Side-chain swaps in a nanobody modelled against a Helotiales ubiquitin-like domain

The target is a ubiquitin-like domain-containing protein from Helotiales.

Target sequence: MRSPNPDPQTPTPAPRENKPEFGTGNGADTGKPKTVSITVVDQRGDEITFKIKRAKPMLKIMEAFCQHKEIGDISNVRFLYDGIRIDKEHTADSLEMDIEARIDAFLEQQGGGH

Starting nanobody, numbered sequentially along the chain: EVQLLESGGGEVQPGGSLRLSCAASGFTKPVIYSSWYRQAPGKQREWVSTIDSGGSTYYAESVKGRFTISRDNAKNTLYLQMSSLRAEDTAVYYCAKNEGPNDDQLTFIRLYWGQGTLVTVKP

This is the structural model for those sequences.
């Protein structure tokens, strides 16, 4: 069994303490780029990293995750950011994500032994 | 094979300066973000600074005004100039790069990490 790609052997970063301050770029006055890097971590520790526009709904991340995991019903997965359940309409902006964020995914087994 | 090689760490007195380097090779797709992270013993890894593909720079509040991220595209090297160093800056510093399409569409990306370089600020 080969090691997966060199990442992610480490825990996800948690850069929520400070918002970066920037000079004027092309970005918003919040000093954040238009896209964010979001890593979704499931219960087994498997990670998938996405790039998404900060203004796009988290539904897009949820759909992409489920498609990759071959999960047919998005309601079978609970997504949490910083302990808060993510709604379909949330965005990286509304969740005040920095440049990178970690989302926990909990796959609910409907036929499994739980 | 993608490689990220950090260098430039070491011991320094409070108020001192260091410059970290991260030499990159092996990328076959665009690099969207190039970043520095750090992890102090027993703590979570924390974001420090990022430079995007367009050259815009971003900093954590704890390092703003003291650290400067830059790059040399001809050498494929990322830098972090650290000044006014404090004991709380003691950590292993990691280079990280996101590989993916340079657009604003939702897509899968690859996140690569270097092995880290230790910075010790002696109290």

All structures and binding outcomes described here are computed predictions rather than measurements.

Step 1 applies Tyr59Trp + Arg110Pro + Tyr112Leu to the starting binder, the initial reference. In CDR2, Tyr59 has no lasting target contact; in CDR3, Arg110 rests against target Asn5 and Tyr112 grazes target Asp7. With these swaps, the binder is predicted to hold the target far less firmly. No reliable pose emerges. Proline may distort CDR3, but its effect is not isolated.

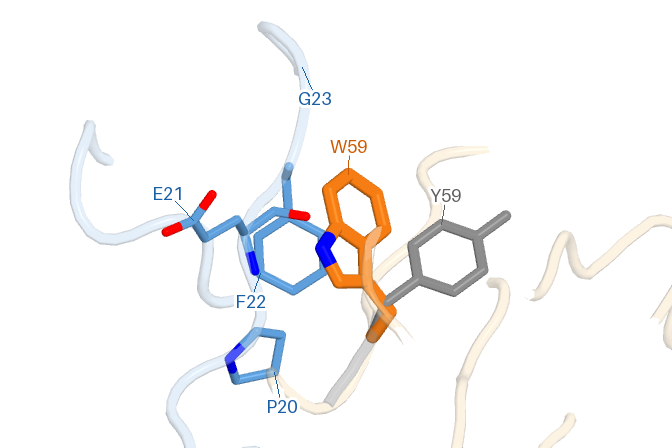
Tyr59Trp overlaid on the reference pose near target Pro20, Glu21, Phe22 and Gly23, with the old side chain gray, the new one orange and target residues blue. The close-ups each come from a single predicted structure, whose polar contacts are dashed; the description keeps to bonds found in a majority of the models.

Step 2 tests Tyr33Ile + Asn102Asp + Phe108Glu. Tyr33 in CDR1 touches target Pro33 and Ile99 and hydrogen-bonds to Thr35. In CDR3, Asn102 brushes target Lys51, and Phe108 lies against target Ile48, Phe50 and His68. For predicted binding, the combination is beneficial, and it becomes the reference. The pose shifts: Ile33 retains only target Ile99, Asp102 has no stable contact, and Glu108 still meets target Ile48 and Phe50 while hydrogen-bonding to His68. Glutamate may suit a hydrophobic patch with a polar edge, although no single swap can be credited.

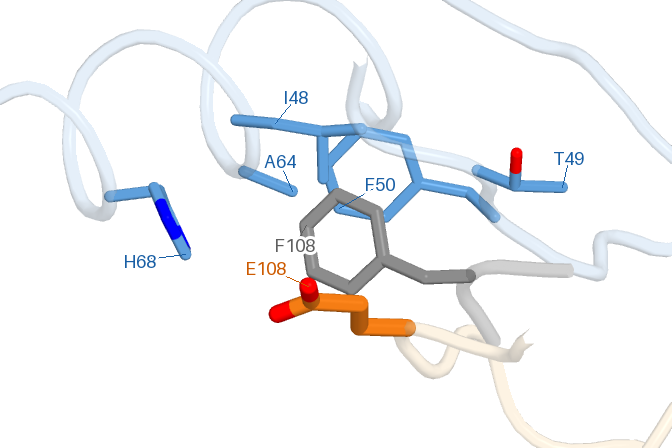
Phe108Glu with target Ile48, Phe50 and His68.

Step 3 introduces Tyr58Val + Thr107Asn + Ile109Val. Tyr58 in CDR2 leans on target Pro33. In CDR3, Thr107 and Ile109 pair backbone to backbone with target Lys51 and Thr49, respectively, and together cover Thr49 through Lys51. The computed verdict is a large loss. The binder cannot be placed reliably, perhaps because packing is reduced in two loops at once.

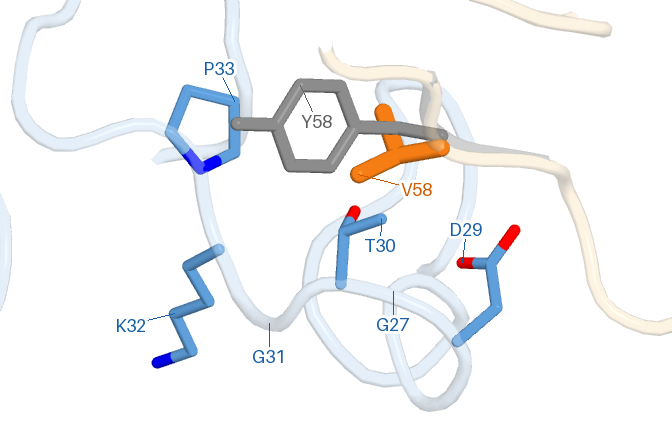
Tyr58Val overlaid on the reference pose near target Gly31, Lys32 and Pro33.

Step 4, Gln105Glu, alters a CDR3 residue whose backbone hydrogen-bonds to target Lys51. When it is introduced, the modelled complex is much weaker. Its geometry is uncertain, and the known contact does not explain the loss, since glutamate offers the same backbone. The added negative charge may be unfavorable in an already acidic loop.

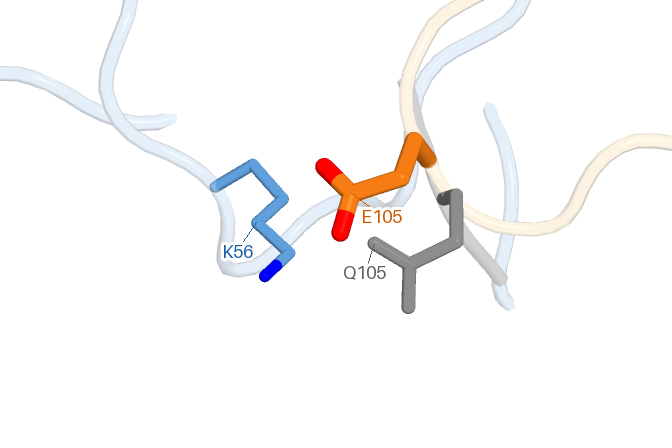
Gln105Glu with target Lys56.

Step 5, Tyr58Glu, replaces the CDR2 ring that sits against target Pro33. The variant is predicted to bind far less strongly than the reference. No dependable pose is found. Aromatic rings pack well against proline, and a flexible, charged side chain is probably a poor substitute.

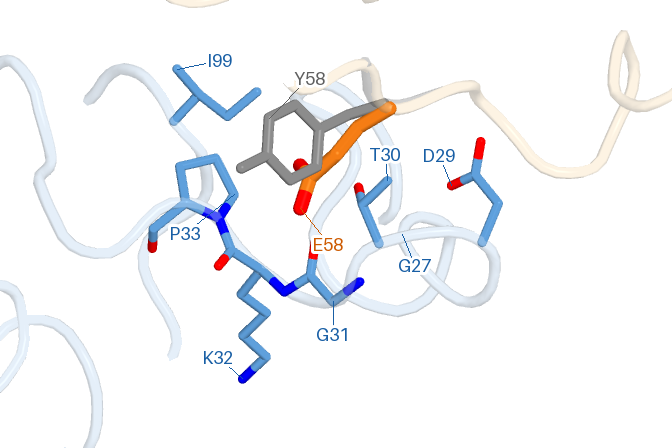
Tyr58Glu overlaid on the reference pose near target Asp29, Pro33 and Ile99.

Step 6 is Thr107Ile, at a residue that both pairs with the backbone of target Lys51 and packs against it. With isoleucine, the binder is expected to grip the target much less firmly. The new contacts cannot be assigned. Both side chains are beta-branched, so the missing hydroxyl or the extra bulk is the likely cause.

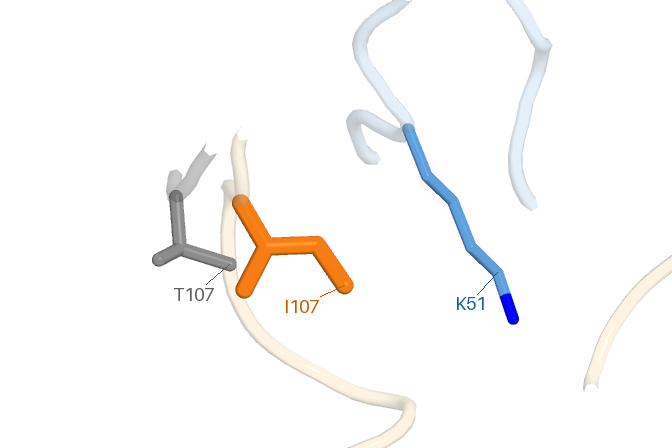
Thr107Ile with target Lys51.

Step 7 tests Ile109Phe. The isoleucine shares a backbone hydrogen bond with target Thr49 and lies across Thr49, Phe50 and Lys51. As far as modelled binding goes, the swap is strongly detrimental. No convincing complex forms, possibly because the larger, rigid ring cannot fit while the two backbones stay paired.

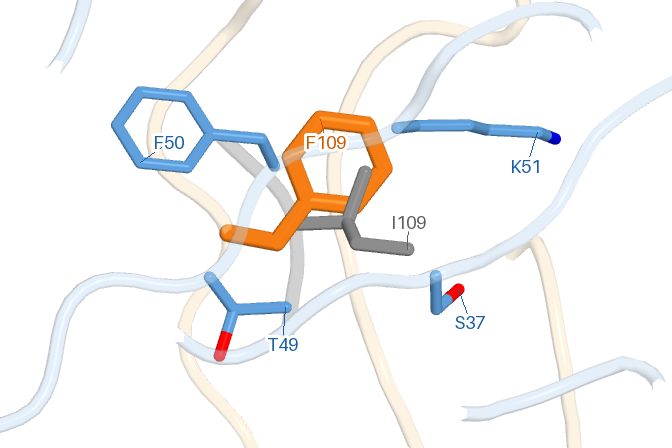
Ile109Phe with target Ser37, Thr49, Phe50 and Lys51.

Step 8 combines Asp104Gly + Leu106Val + Thr107Asn in CDR3. Asp104 forms a salt bridge with target Lys53, Leu106 nestles against target Ile52 and Lys60, and Thr107 pairs with target Lys51. The prediction is a heavy loss. The pose is unresolved. Removing a charge, shortening a hydrophobic side chain and giving up a strand-favoring threonine could each contribute.

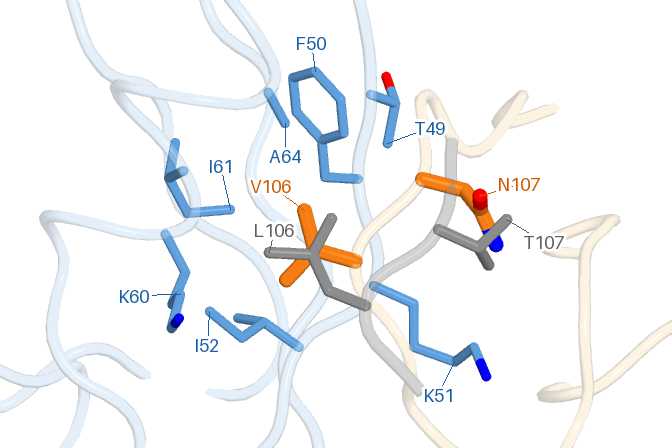
Leu106Val + Thr107Asn overlaid on the reference pose near target Lys51, Ile52 and Lys60.

Step 9, Gln105Asp, returns to the binder residue whose main chain bonds to target Lys51. With aspartate in place, the computed complex is far weaker. It has no trustworthy pose. Two acids of different length now behave alike here, which suggests that charge matters more than reach, although the contacts do not show why.

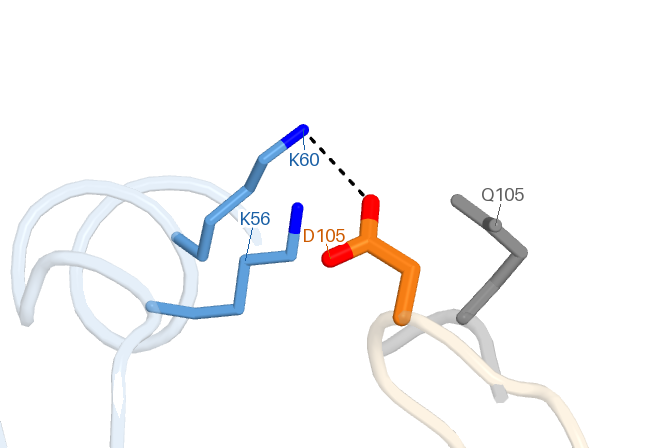
Gln105Asp with target Lys56 and Lys60.

Step 10 makes Ile32Glu + Glu108Ser + Leu111Val. Ile32 in CDR1 touches target Lys51, Glu108 engages target Ile48, Phe50 and His68, and Leu111 in CDR3 has no persistent partner. In the model, this variant appears to bind much less strongly than the reference. Its placement is uncertain. Serine may be too short to cover the patch that glutamate spans, but the other swaps could also be responsible.

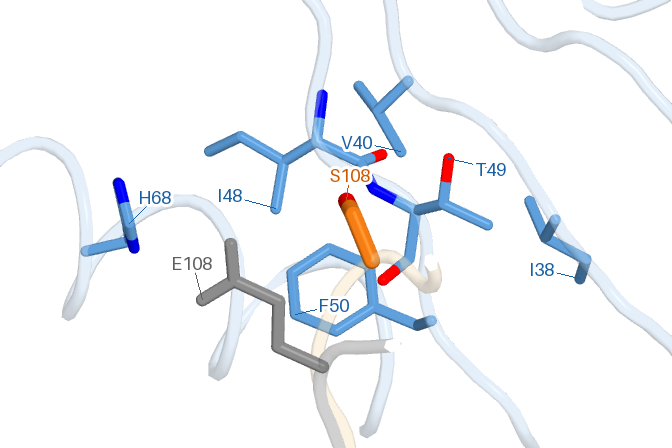
Glu108Ser overlaid on the reference pose near target Ile48, Phe50 and His68.

Step 11, Thr57Asn, changes a CDR2 residue that only skims target Asp29. With this swap, the binder is predicted to hold the target more firmly, and the variant becomes the reference. The pose shifts, yet Asn57 has no consistent target contact. The contacts therefore do not explain the gain, which may be an indirect effect on the loop carrying Tyr58.

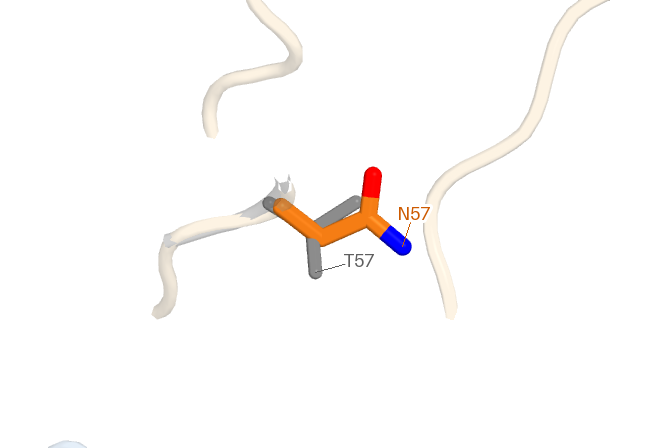
Thr57Asn, with the previous binder overlaid on the new pose and no target residue near enough to draw.

Step 12 is Thr50Arg in CDR2, where threonine touches target Ile99 and hydrogen-bonds to Glu100. For predicted binding, the swap is highly detrimental. No pose can be assigned with confidence. Although arginine could in principle pair with target Glu100, it is probably too long for a site that accommodates a small hydroxyl side chain.

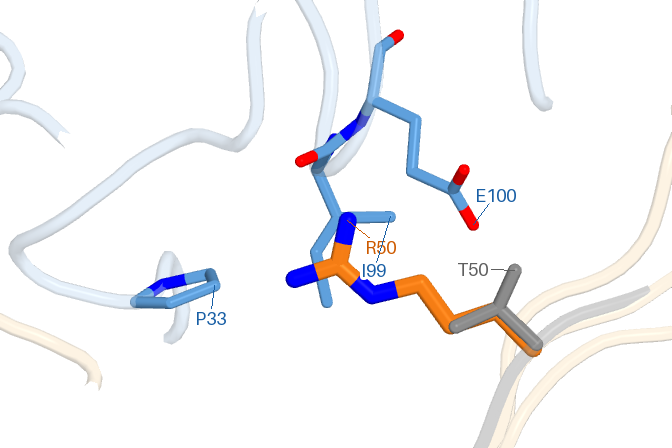
Thr50Arg overlaid on the reference pose near target Pro33, Ile99 and Glu100.

Step 13, Asp104Met, exchanges the CDR3 residue that lies against target Lys53 and forms a salt bridge with it. The modelled verdict is a large loss. The binder finds no well-defined position. Methionine can pack along a lysine but cannot balance its charge, so the salt bridge is likely what matters.

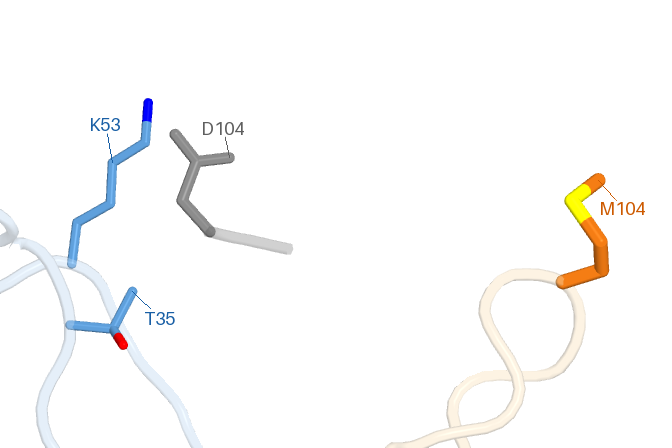
Asp104Met overlaid on the reference pose near target Thr35 and Lys53.

Step 14 tests Glu108Asp. The glutamate rests on target Ile48 and Phe50 and hydrogen-bonds to His68. When aspartate is introduced, the predicted complex is much weaker. Its contacts cannot be read reliably. Because the charge is unchanged, the missing methylene group probably costs reach and packing surface.

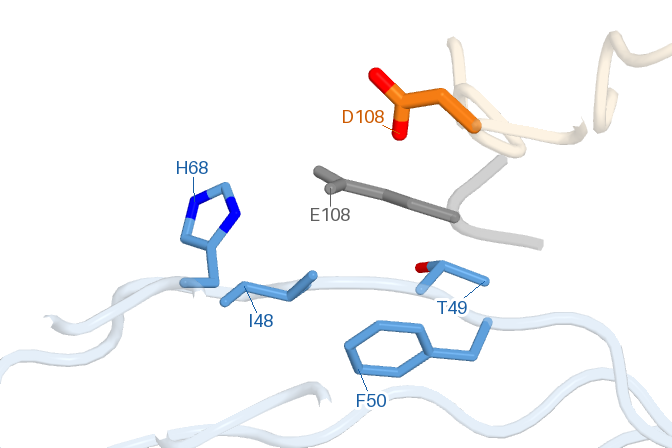
Glu108Asp overlaid on the reference pose near target Ile48, Phe50 and His68.

Step 15, Asn98Gly, changes a CDR3 residue that hydrogen-bonds to target Ser37. The variant is predicted to bind far more strongly than the reference and takes its place. Gly98 makes no lasting contact, but the pose moves: binder Thr107 packs against target Lys51 once more and Leu111 reaches target Thr49, while Ile109 leaves target Phe50 and Lys51. Glycine's small size and backbone freedom may let the loop settle in a way that outweighs the lost hydrogen bond.

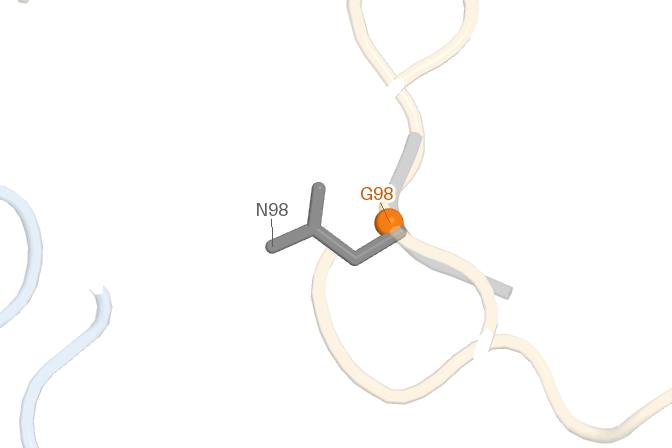
Asn98Gly, with the previous binder overlaid on the new pose and no target residue near enough to draw.

Step 16 is Tyr58Gln, at a ring that now touches both Pro33 and Ile99 of the target. With glutamine, the binder is expected to hold the target far less firmly. No credible pose results. As with glutamate earlier, a flexible polar side chain seems unable to replace the broad aromatic surface, even when it carries no charge.

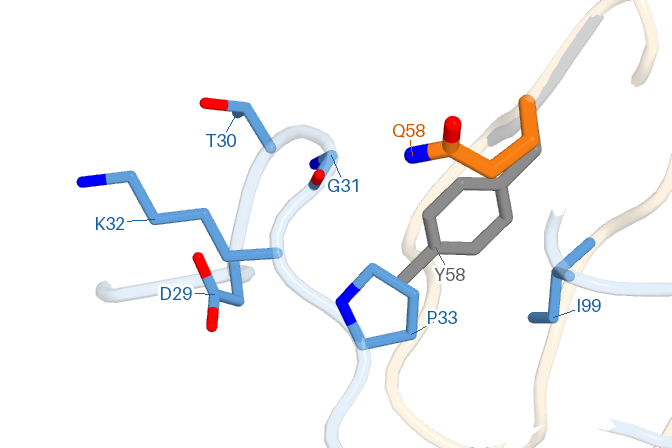
Tyr58Gln overlaid on the reference pose near target Lys32, Pro33 and Ile99.

Step 17, Leu111Val, shortens the CDR3 side chain that now meets target Thr49. In terms of computed binding, the swap is roughly neutral, and the reference keeps leucine. The pose shifts, but valine still touches target Thr49, suggesting that either aliphatic residue can supply this contact.

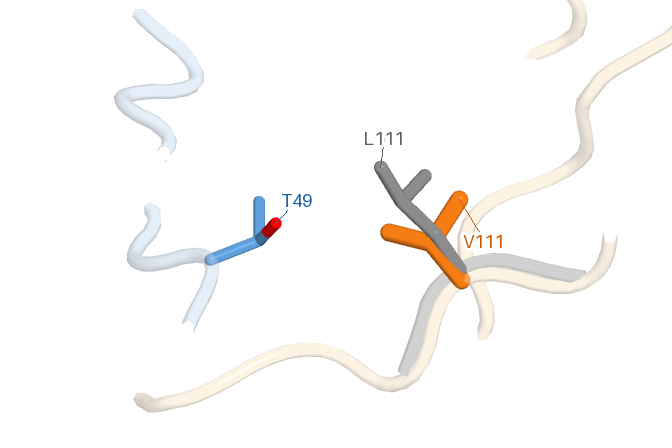
Leu111Val with target Thr49, the previous binder overlaid on the new pose.

Step 18 combines Thr50Lys + Tyr58Leu + Ile109Trp. Thr50 contacts target Ile99 and Glu100, Tyr58 covers target Pro33 and Ile99, and Ile109 pairs with and rests on target Thr49. The predicted verdict is a large loss. The pose is undetermined. The result resembles those for a long cation at binder position 50, a nonaromatic residue at 58 and a ring at 109, but cannot be assigned to one swap.

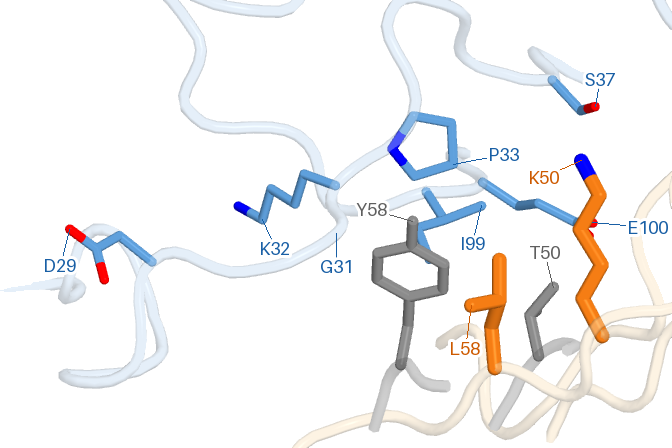
Thr50Lys + Tyr58Leu with target Pro33, Ile99 and Glu100.

The best design overall is the variant from step 15, which carries Tyr33Ile + Thr57Asn + Asn98Gly + Asn102Asp + Phe108Glu. It is predicted to bind far better than the starting nanobody, and its interface is modelled with confidence.

Final sequence: EVQLLESGGGEVQPGGSLRLSCAASGFTKPVIISSWYRQAPGKQREWVSTIDSGGSNYYAESVKGRFTISRDNAKNTLYLQMSSLRAEDTAVYYCAKGEGPDDDQLTEIRLYWGQGTLVTVKP

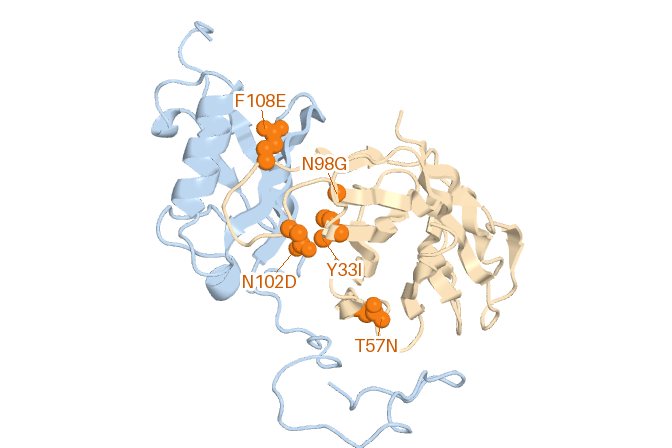
The whole final complex, with the target pale blue, the binder pale orange and side chains that differ from the start shown as orange spheres.

Against this target, the predictions favor a CDR3 that runs alongside the target strand from Ile48 to Lys53. Binder Thr107 and Ile109, both compact and beta-branched, pair with its backbone. Binder Asp103 and Asp104 form salt bridges with target Lys51 and Lys53, and Leu106 supplies hydrophobic packing against target Phe50, Ile52 and Lys60. Binder position 108 appears to need enough length to cover target Ile48 and Phe50; its hydrogen bond to His68 is absent from the final model. Glycine is preferred to asparagine at binder position 98, and either leucine or valine serves at 111.

At a second patch, formed by target Pro33 and Asp98 through Glu100, the favored binder presents the aromatic rings of Tyr58 and framework Trp47. Its Ser35, Tyr37 and Thr50 offer hydroxyl groups to target Glu100, with Ile33 packed alongside, and asparagine is preferred to threonine at 57. In the binder, the predictions argue against long basic residues at 50, flexible polar replacements at 58, loss of the acid at 104, an added acid at 105, short side chains at 108, and bulkier hydrophobic residues at 107 or 109.